A binder for the TFIIS N-terminal domain-containing protein from Mycena faces a mixed surface, where greasy side chains lie among acidic and polar ones. It has to cover the former without burying the latter unpaired. All structures and effects on binding here are model predictions, and none has been tested in an assay.

Target sequence: MPINLQDMNVDVMLDILHFTDVHTAVCMTRVNRHFRAIALTKNLWIAFAQDFMSQPIPSVPTLDSELLPQYSTGDLIDFVKVRVDFIKVRGWRHKLQKTFLSNTKALPKEEEMPLMSDLFTTVEGYQNMTVEHLRFTKIGKVMRHICVLDPAHVPRDDEFKFRDRAKALLDKWHGLRNANAPNVNASANNGE

Starting 64-residue minibinder: MFARRARFSRSYRKFLRPVAYFFKPMAEEAVENGSPFKFTPEDFKKIKEATKKNPKLKDFRRLF

Folding the sequences together gives this model.
């Protein structure tokens, strides 16, 4: 017999949402009016904000940790979403680096290549990339190394086109650097 | 790396981990397909066993 989760104690629901992640909490705002009210509870977003304040991101505005209850819930959500976004892109960079640019002489595992293609698709579809993201996460540097790898060291590259996709992403992101810095030294940015 | 919050005790995290495992995909599916939030009887059995020893979760156990 199914049990309606809407009967669950609200404090337990808030603990569950905080324990899962910000993405899950954002999803809950779209489920129905009951879960939306729970997911927009300010104390949840104060807790998320506190978690992310321990990880400073240079050049990205922060909040005053002693004044968190005084910010609107919307401001807390915006702050948290920005931080989550930076950490998410850094996680993508870490997975790419670990798979393709390991310090070992071992080739990437063939069974990981479909997962890496999915990751490339995720990165290619990401619309919020900024110069601050590229600077903080180093994902551009990782793509530069990937695009110049020996084809023999990239399993199934003929199928998934990793090196070509890395180059295309670099070219796309080069446009971001030019738009944000009109006096850009173009030769310094070509490899990024 | 997103660090786990220190305010959750070890026993409470033992409850939250299996709940989160099932909760996250259900939340995503509910948004995508409009499906109601429902755990299967098997999911509830696993959660109930994981929560037995934590008195803070008394009301949650009553739902299962």
């Amino acid at each position: 017999m199914p049990i309606n989760l809407q009967d669950m104690n609200v404090d337990v629901m808030l603990d569950i949402l905080h324990f899962t992640d910000v993405h899950t909490a954002v999803c809950m705002t779209r489920v129905n009016r009951h879960f939306r009210a729970i997911a927009l509870t300010k104390n949840l977003w104060i807790a998320f904000a506190q978690d992310f304040m321990s990880q400073p991101i240079p050049s990205v505005p922060t909040l005053d940790s002693e004044l968190l209850p005084q910010y609107s819930t919307g401001d807390l959500i915006d702050f948290v979403k920005v931080r989550v976004d930076f950490i998410k892109v850094r996680g993508w960079r870490h997975k790419l680096q670990k798979t393709f640019l390991s310090n070992t002489k071992a080739l990437p595992k063939e069974e990981e290549m479909p997962l890496m293609s999915d990751l490339f698709t995720t990165v290619e579809g990401y619309q919020n990339m900024t110069v601050e993201h590229l600077r903080f996460t180093k994902i551009g540097k990782v793509m530069r190394h990937i695009c110049v790898l020996d084809p023999a060291h990239v399993p199934r590259d003929d199928e998934f086109k990793f090196r070509d996709r890395a180059k295309a992403l670099l070219d796309k992101w080069h446009g971001l650097r030019n738009a944000n810095a009109p006096n850009v030294n173009a030769s310094a940015n070509n490899g990024e | 790396m997103f660090a786990r919050r220190a305010r959750f005790s070890r026993s409470y995290r033992k409850f939250l981990r299996p709940v989160a495992y099932f909760f996250k995909p259900m939340a995503e599916e509910a948004v995508e397909n409009g499906s109601p939030f429902k755990f299967t009887p098997e999911d509830f059995k696993k959660i109930k066993e994981a929560t037995k020893k934590n008195p803070k979760l008394k009301d949650f156990r009553r739902l299962f």

Each round alters the parent, the best design so far. Residues belong to the binder unless assigned to the target.

Round 1 swaps loop residue Lys38 to Ile. The starting design has no reliable placement on the target, so Lys38 has no known partners. Grafting Ile38 onto the parent leaves its predicted grip about the same. The variant is also unplaced, and Lys stays.

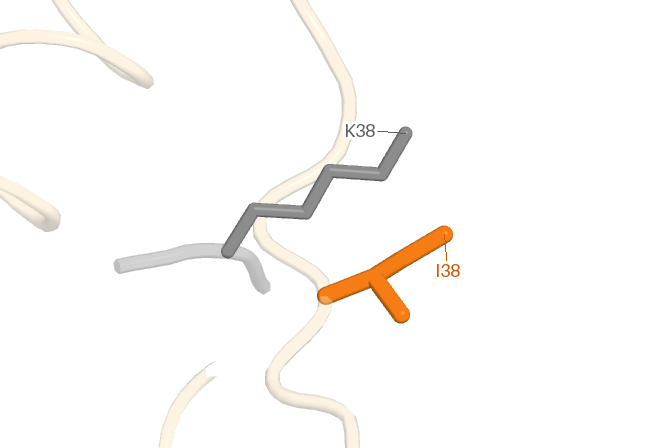
Lys38 to Ile, with the old binder laid onto the new pose and no target residue near enough to draw; close-ups show old side chains in gray, new ones in orange and target residues in blue. Throughout, dashed lines are the polar contacts of just the one model drawn; only those that persist from model to model count as bonds in the text.

Round 2 takes Ala20 to Val in helix 2, again with no contacts to go on. The swap appears to impair modelled binding. The pose remains uncertain, though β-branched Val generally suits a helix less well than Ala.

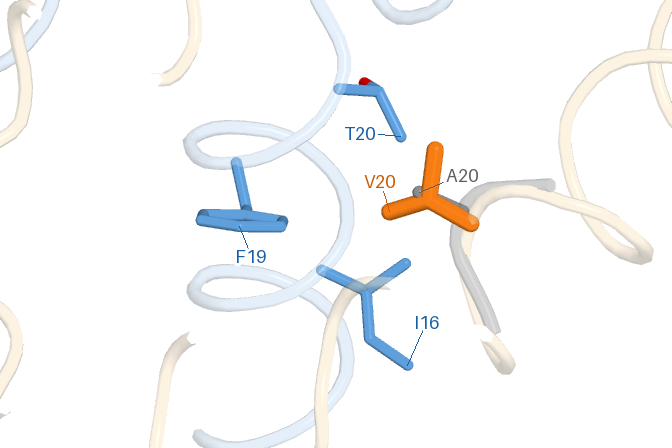
Ala20 to Val, with target Ile16, Phe19 and Thr20.

Round 3 changes Lys24 to Tyr, further along the same unplaced helix. With the aromatic ring in the binder, predicted affinity falls. No dependable interface emerges to explain why.

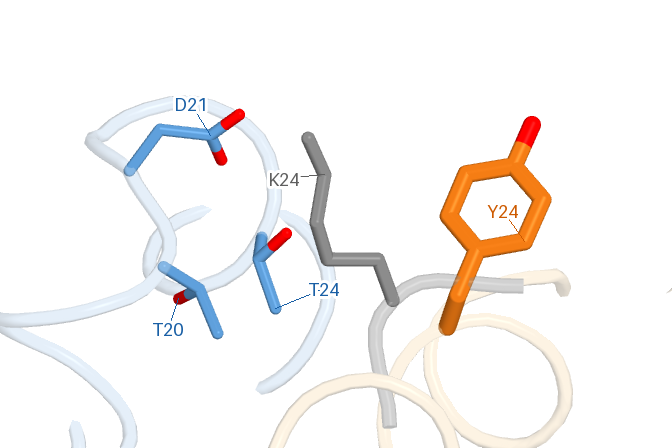
Lys24 to Tyr, with target Thr20, Asp21 and Thr24.

Round 4 tries Leu16 to Ile, also in helix 2 and without assigned partners. Binding drops, per the model. The variant finds no settled position, and β-branching may again disfavor the helix.

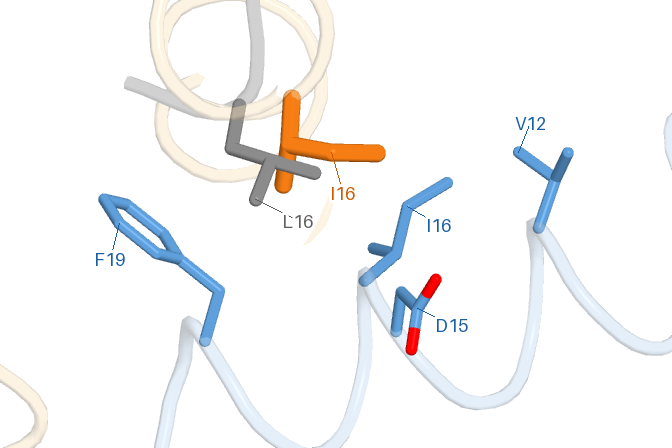
Leu16 to Ile, with target Val12, Asp15, Ile16 and Phe19.

Round 5 swaps Val19 to Met in helix 2 of the still unplaced design. The graft improves the predicted grip and becomes the parent. The binder now takes a defined pose, with Met19 against target Ile16. A longer, flexible, helix-friendly side chain plausibly reaches this hydrophobic partner more easily than Val.

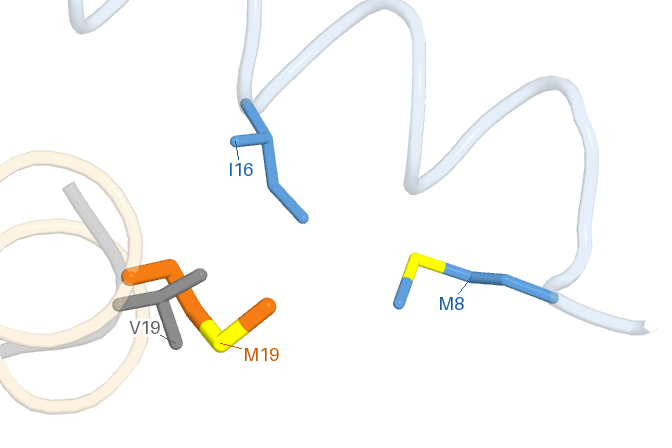
Val19 to Met, with target Met8 and Ile16.

Round 6 pairs Arg4 to Tyr with Met19 to Leu. Arg4, in helix 1, only grazes target Asp51, while Met19 rests on target Ile16. The pair appears to weaken computed binding and is dropped. Tyr4 lies against target His18 and Phe19 and hydrogen-bonds to the latter's backbone, and Leu19 keeps its partner. Phe23 gains target Thr24 and Met28, but Phe15 leaves target Ile16 and Ala20 leaves target Thr20. Neither swap can be blamed alone.

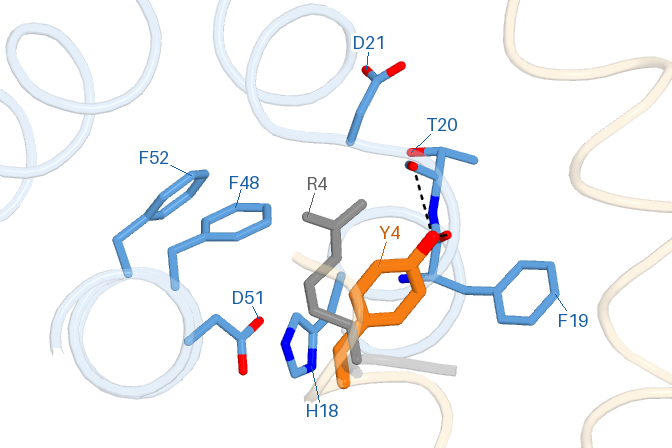
Arg4 to Tyr, with target His18, Phe19 and Asp51.

Round 7 changes Ala20 to Tyr, where the methyl group sits against target Phe19 and Thr20. With Tyr in place, predicted affinity falls sharply. The defined pose is lost, suggesting too little room for a ring.

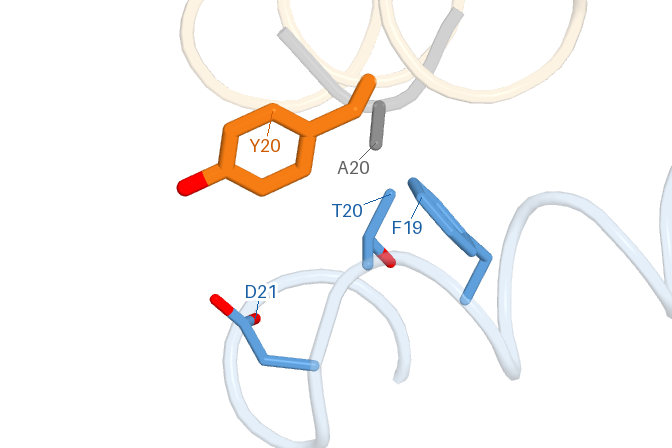
Ala20 to Tyr, with target Phe19, Thr20 and Asp21.

Round 8 tries Arg4 to Lys with Phe8 to Met. Arg4 brushes target Asp51, and loop residue Phe8 lies against target Asp15 and Phe19. Modelled binding drops. The variant cannot be placed reliably; losing the aromatic pairing with target Phe19 is one possible cause, although the swaps are not separated.

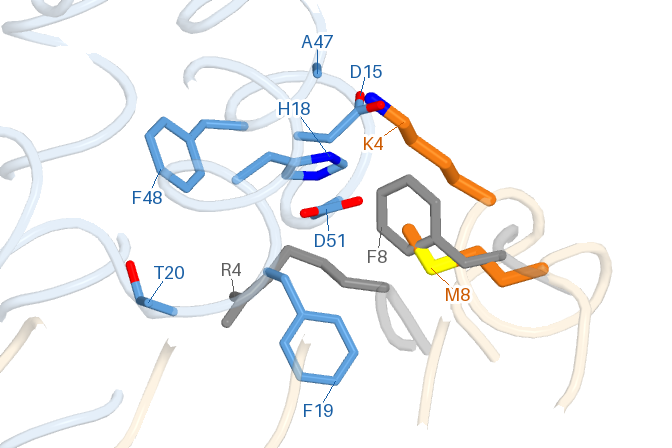
Arg4 to Lys and Phe8 to Met, laid onto the earlier pose, with target Asp15, Phe19 and Asp51.

Round 9 combines Phe8 to Ser with Leu63 to Ile. Phe8 covers target Asp15 and Phe19, whereas loop residue Leu63 only skims target Ile3. Grafting both onto the parent loosens its predicted grip. The pose shifts, Ser8 holds no lasting contact and Arg13 leaves target Phe19. Ile63 does reach target Met8, and Arg7 forms a salt bridge with target Asp15, but these gains evidently fall short. The result again hints that the ring of Phe8 matters.

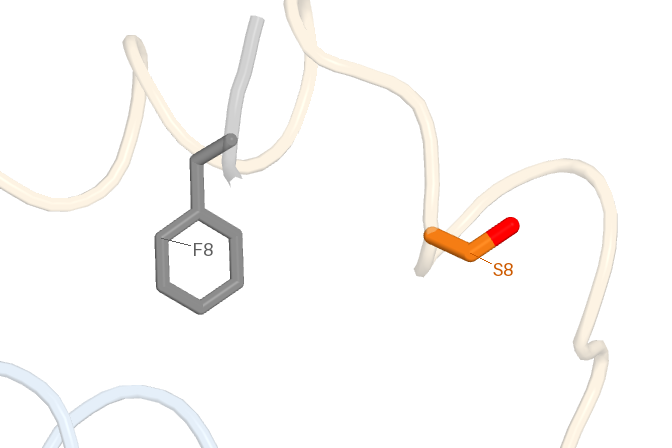
Phe8 to Ser, with the old binder laid onto the new pose and no target residue near enough to draw.

Round 10 swaps Ala30 to Asp in helix 2, where Ala touches target Val31. The change appears to impair predicted binding severely. No credible pose survives, probably because a carboxylate pressed against a hydrophobic side chain loses water and gains no partner.

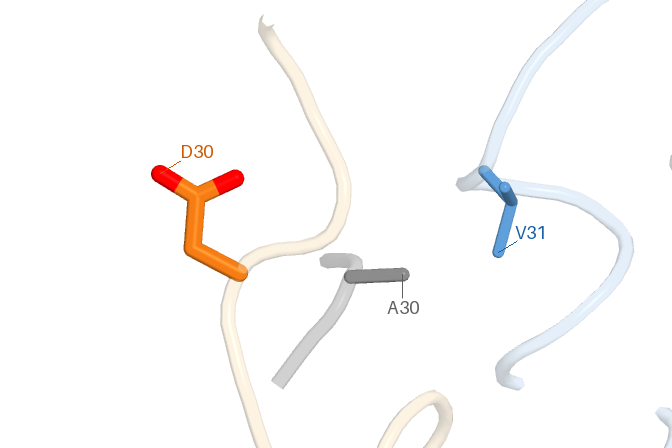
Ala30 to Asp, laid onto the earlier pose, with target Val31.

Round 11 makes Ala27 to Gly and Glu28 to Met in helix 2. Ala27 rests on target Met28, and Glu28 hydrogen-bonds to target His23. With both in the binder, computed affinity falls steeply. The placement becomes uncertain. Gly removes a packing methyl and loosens helices, while Met cannot keep the hydrogen bond, so either may contribute.

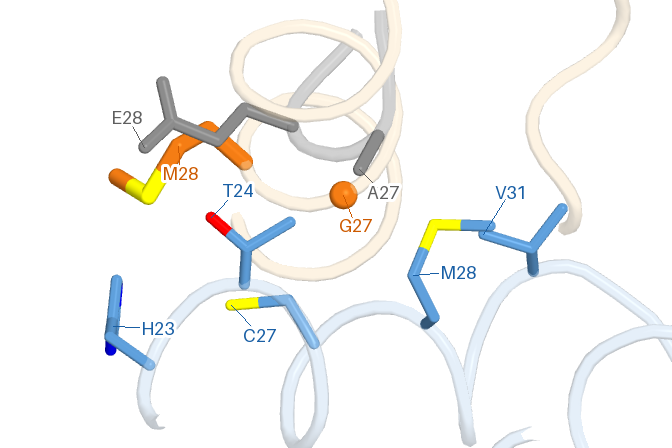
Ala27 to Gly and Glu28 to Met, with target His23, Cys27 and Met28.

Round 12 tries Arg4 to Tyr, Pro18 to Val, Phe39 to Leu and Pro41 to Glu. Arg4 grazes target Asp51, and loop residue Phe39 touches target Leu5; the prolines, in helices 2 and 3 respectively, make no lasting contact. Binding rises, per the model, and all four swaps carry forward.

Tyr4 now hydrogen-bonds to target Asp15 and lies against target His18. Leu39 touches target Ile3 and Leu5 and makes a backbone-to-backbone hydrogen bond with that Ile3. Glu41 hydrogen-bonds to the backbone of target Met1, Lys38 meets target Pro2, and Val18 has no steady partner. Firmer attachment to the target's N-terminus may help, as may removing helical prolines, but no swap is isolated.

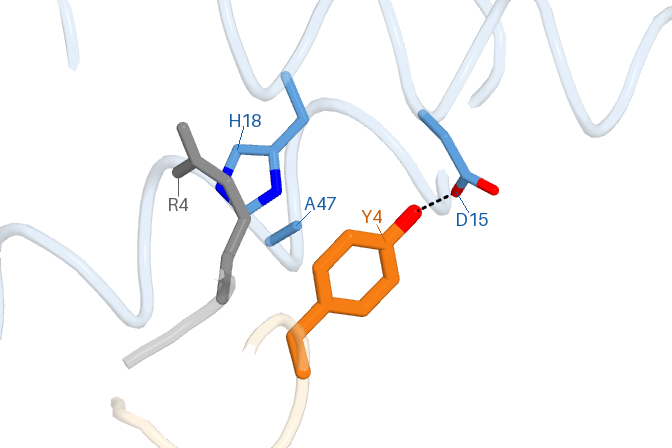
Arg4 to Tyr, with the old binder laid onto the new pose, beside target Asp15, His18 and Ala47.

Round 13 introduces Arg5 to His, Tyr12 to Gln, Lys38 to Arg and Leu39 to Lys. Arg5, in helix 1, hydrogen-bonds to the backbone of target His18 and touches target Phe19. Tyr12, in helix 2, hydrogen-bonds to target Asp15, while Lys38 and Leu39 hold the target's N-terminal segment. The graft loosens the parent's predicted grip. His5 keeps both partners, but Gln12, Arg38 and Lys39 all disengage, and Glu41 leaves target Met1. These combined losses probably outweigh new packing elsewhere.

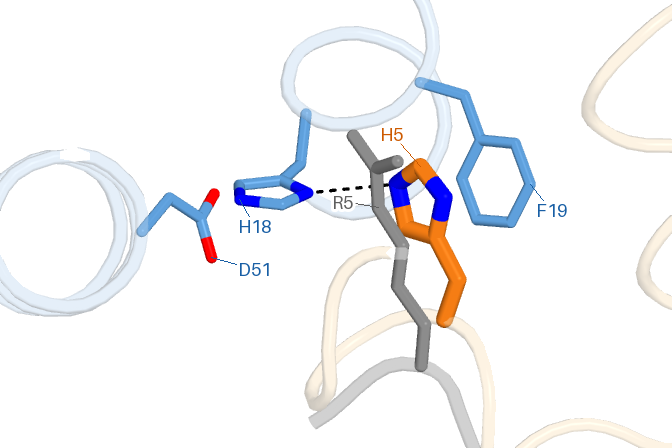
Arg5 to His, with target His18, Phe19 and Asp51.

Round 14 swaps Arg62 to Leu at a loop position with no steady partner. It appears to have little effect on modelled binding. Leu62 is equally unengaged, and the parent stands.

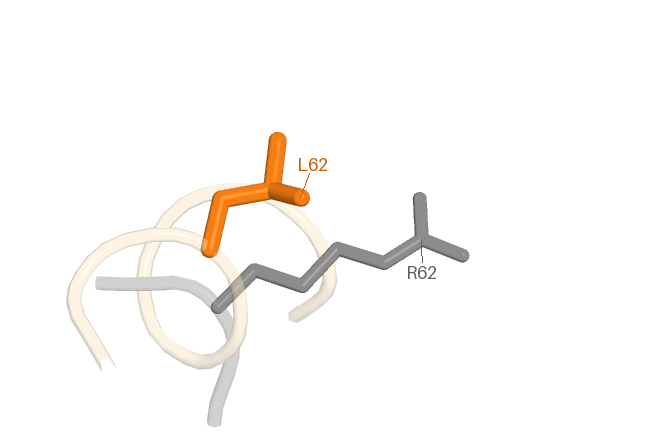
Arg62 to Leu, with no target residue near enough to draw.

Round 15 combines Phe23 to Val with Arg62 to Leu. Phe23, in helix 2, spans target Leu5, Met13, Ile16 and Leu17; Arg62 has no lasting contact. With both swaps in place, predicted affinity rises, and they enter the parent. Val23 touches target Ile16 and Thr20, Met26 reaches target Leu5, and Phe37 makes a backbone-to-backbone hydrogen bond with that same leucine. Since Leu62 alone changed little, Val23 is the likely cause, perhaps because its smaller size lets neighbors settle closer.

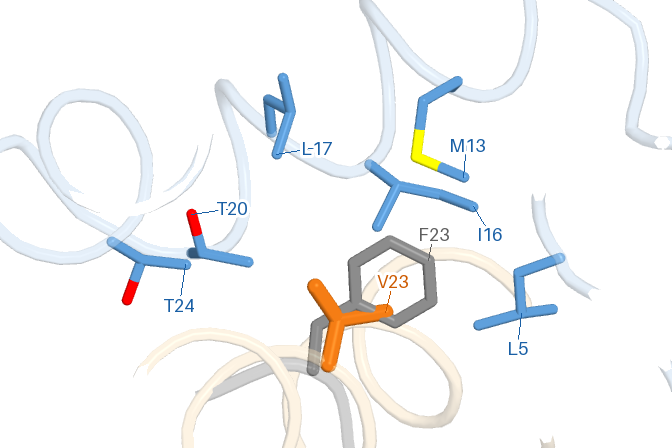
Phe23 to Val, with target Leu5, Met13, Ile16, Leu17 and Thr20.

Round 16 tries Arg13 to Ser with Ala20 to Tyr. Both helix 2 residues touch target Phe19, and Ala20 also meets target Thr20. Computed binding drops sharply. Tyr20 retains those partners, but Ser13 scarcely reaches the target ring, and Tyr4 loses target Asp15 and Ala47. Taken with rounds 2 and 7, this suggests that position 20 tolerates bulk poorly, though Ser13 may add to the loss.

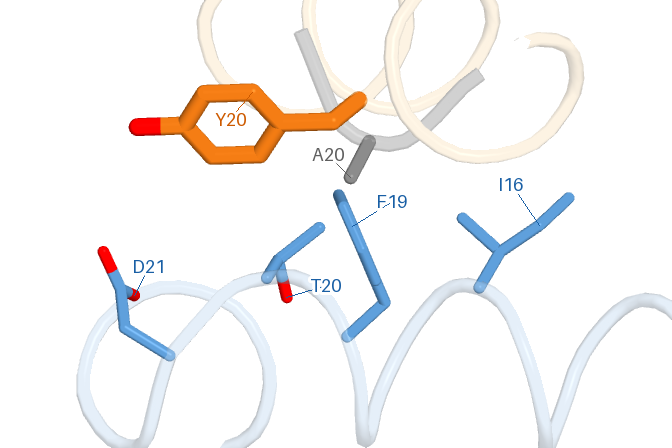
Ala20 to Tyr, with target Ile16, Phe19, Thr20 and Asp21.

Round 17 swaps loop residue Phe37 to Met. Phe37 lies against target Leu5, Met28 and Phe35, with its backbone bonded to that Leu5. Grafting Met37 onto the parent improves its predicted grip, and the swap is kept. Met37 preserves all these contacts and Val23 gains target Met13, while Tyr4 and Arg5 give up some of theirs. The contacts do not clearly explain the gain; a flexible chain may simply fit better.

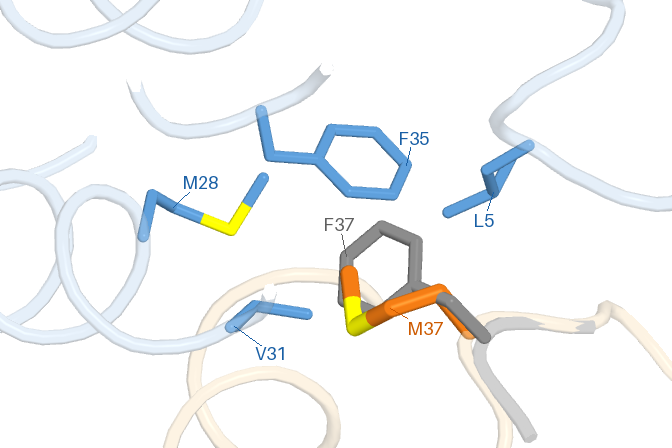
Phe37 to Met, with target Leu5, Met28, Val31 and Phe35.

Round 18 changes Glu28 to Ile, where Glu hydrogen-bonds to target His23. The swap appears to leave predicted binding about the same, so Glu stays. Ile28 still touches the histidine, and Phe64 gains target Leu5. The hydrogen bond thus seems dispensable, which casts more suspicion on Gly27 in round 11.

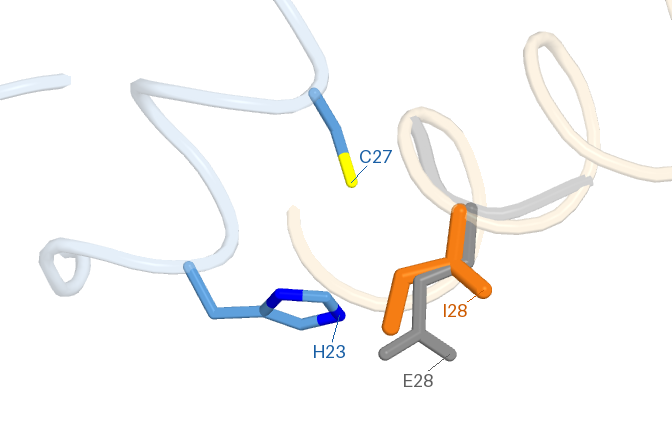
Glu28 to Ile, with target His23 and Cys27.

The best design is the one from round 17, with a confidently modelled interface and far better predicted binding than the start. It carries Tyr4, Val18, Met19, Val23, Met37, Leu39, Glu41 and Leu62.

Final sequence: MFAYRARFSRSYRKFLRVMAYFVKPMAEEAVENGSPMKLTEEDFKKIKEATKKNPKLKDFRLLF

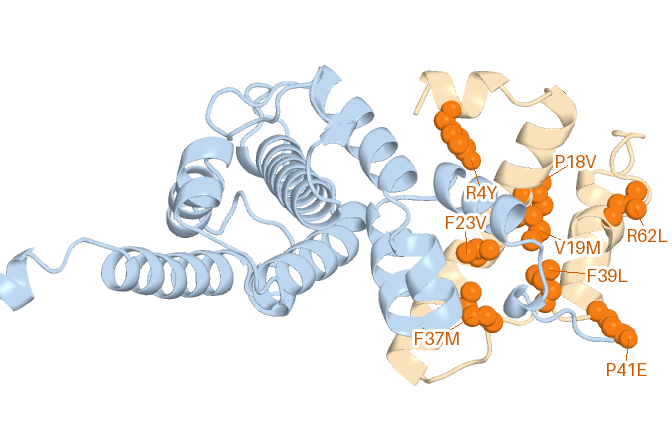
The final complex, with the target in pale blue, the binder in pale orange and side chains that differ from the start as orange spheres.

For this target, the predictions favor a close-fitting, largely nonpolar face on helix 2: Met19 on target Ile16, a compact Val23 by target Met13 and Ile16, and alanines at 20, 27 and 30 against target Phe19, Met28 and Val31, respectively. They also favor hydrophobic loop residues, Met37 and Leu39, whose backbones pair with target Leu5 and Ile3. On evidence from combined swaps only, Tyr4 and Tyr12 suit target Asp15 as hydrogen-bond donors, and Phe8 and Arg13 suit target Phe19 as packing partners. Positions 28 and 62 appear permissive. The predictions disfavor bulk at 20, Asp at 30, Ile at 16 and Tyr at 24 and, less certainly, Gly at 27, Lys at 39 and loss of the ring at 8.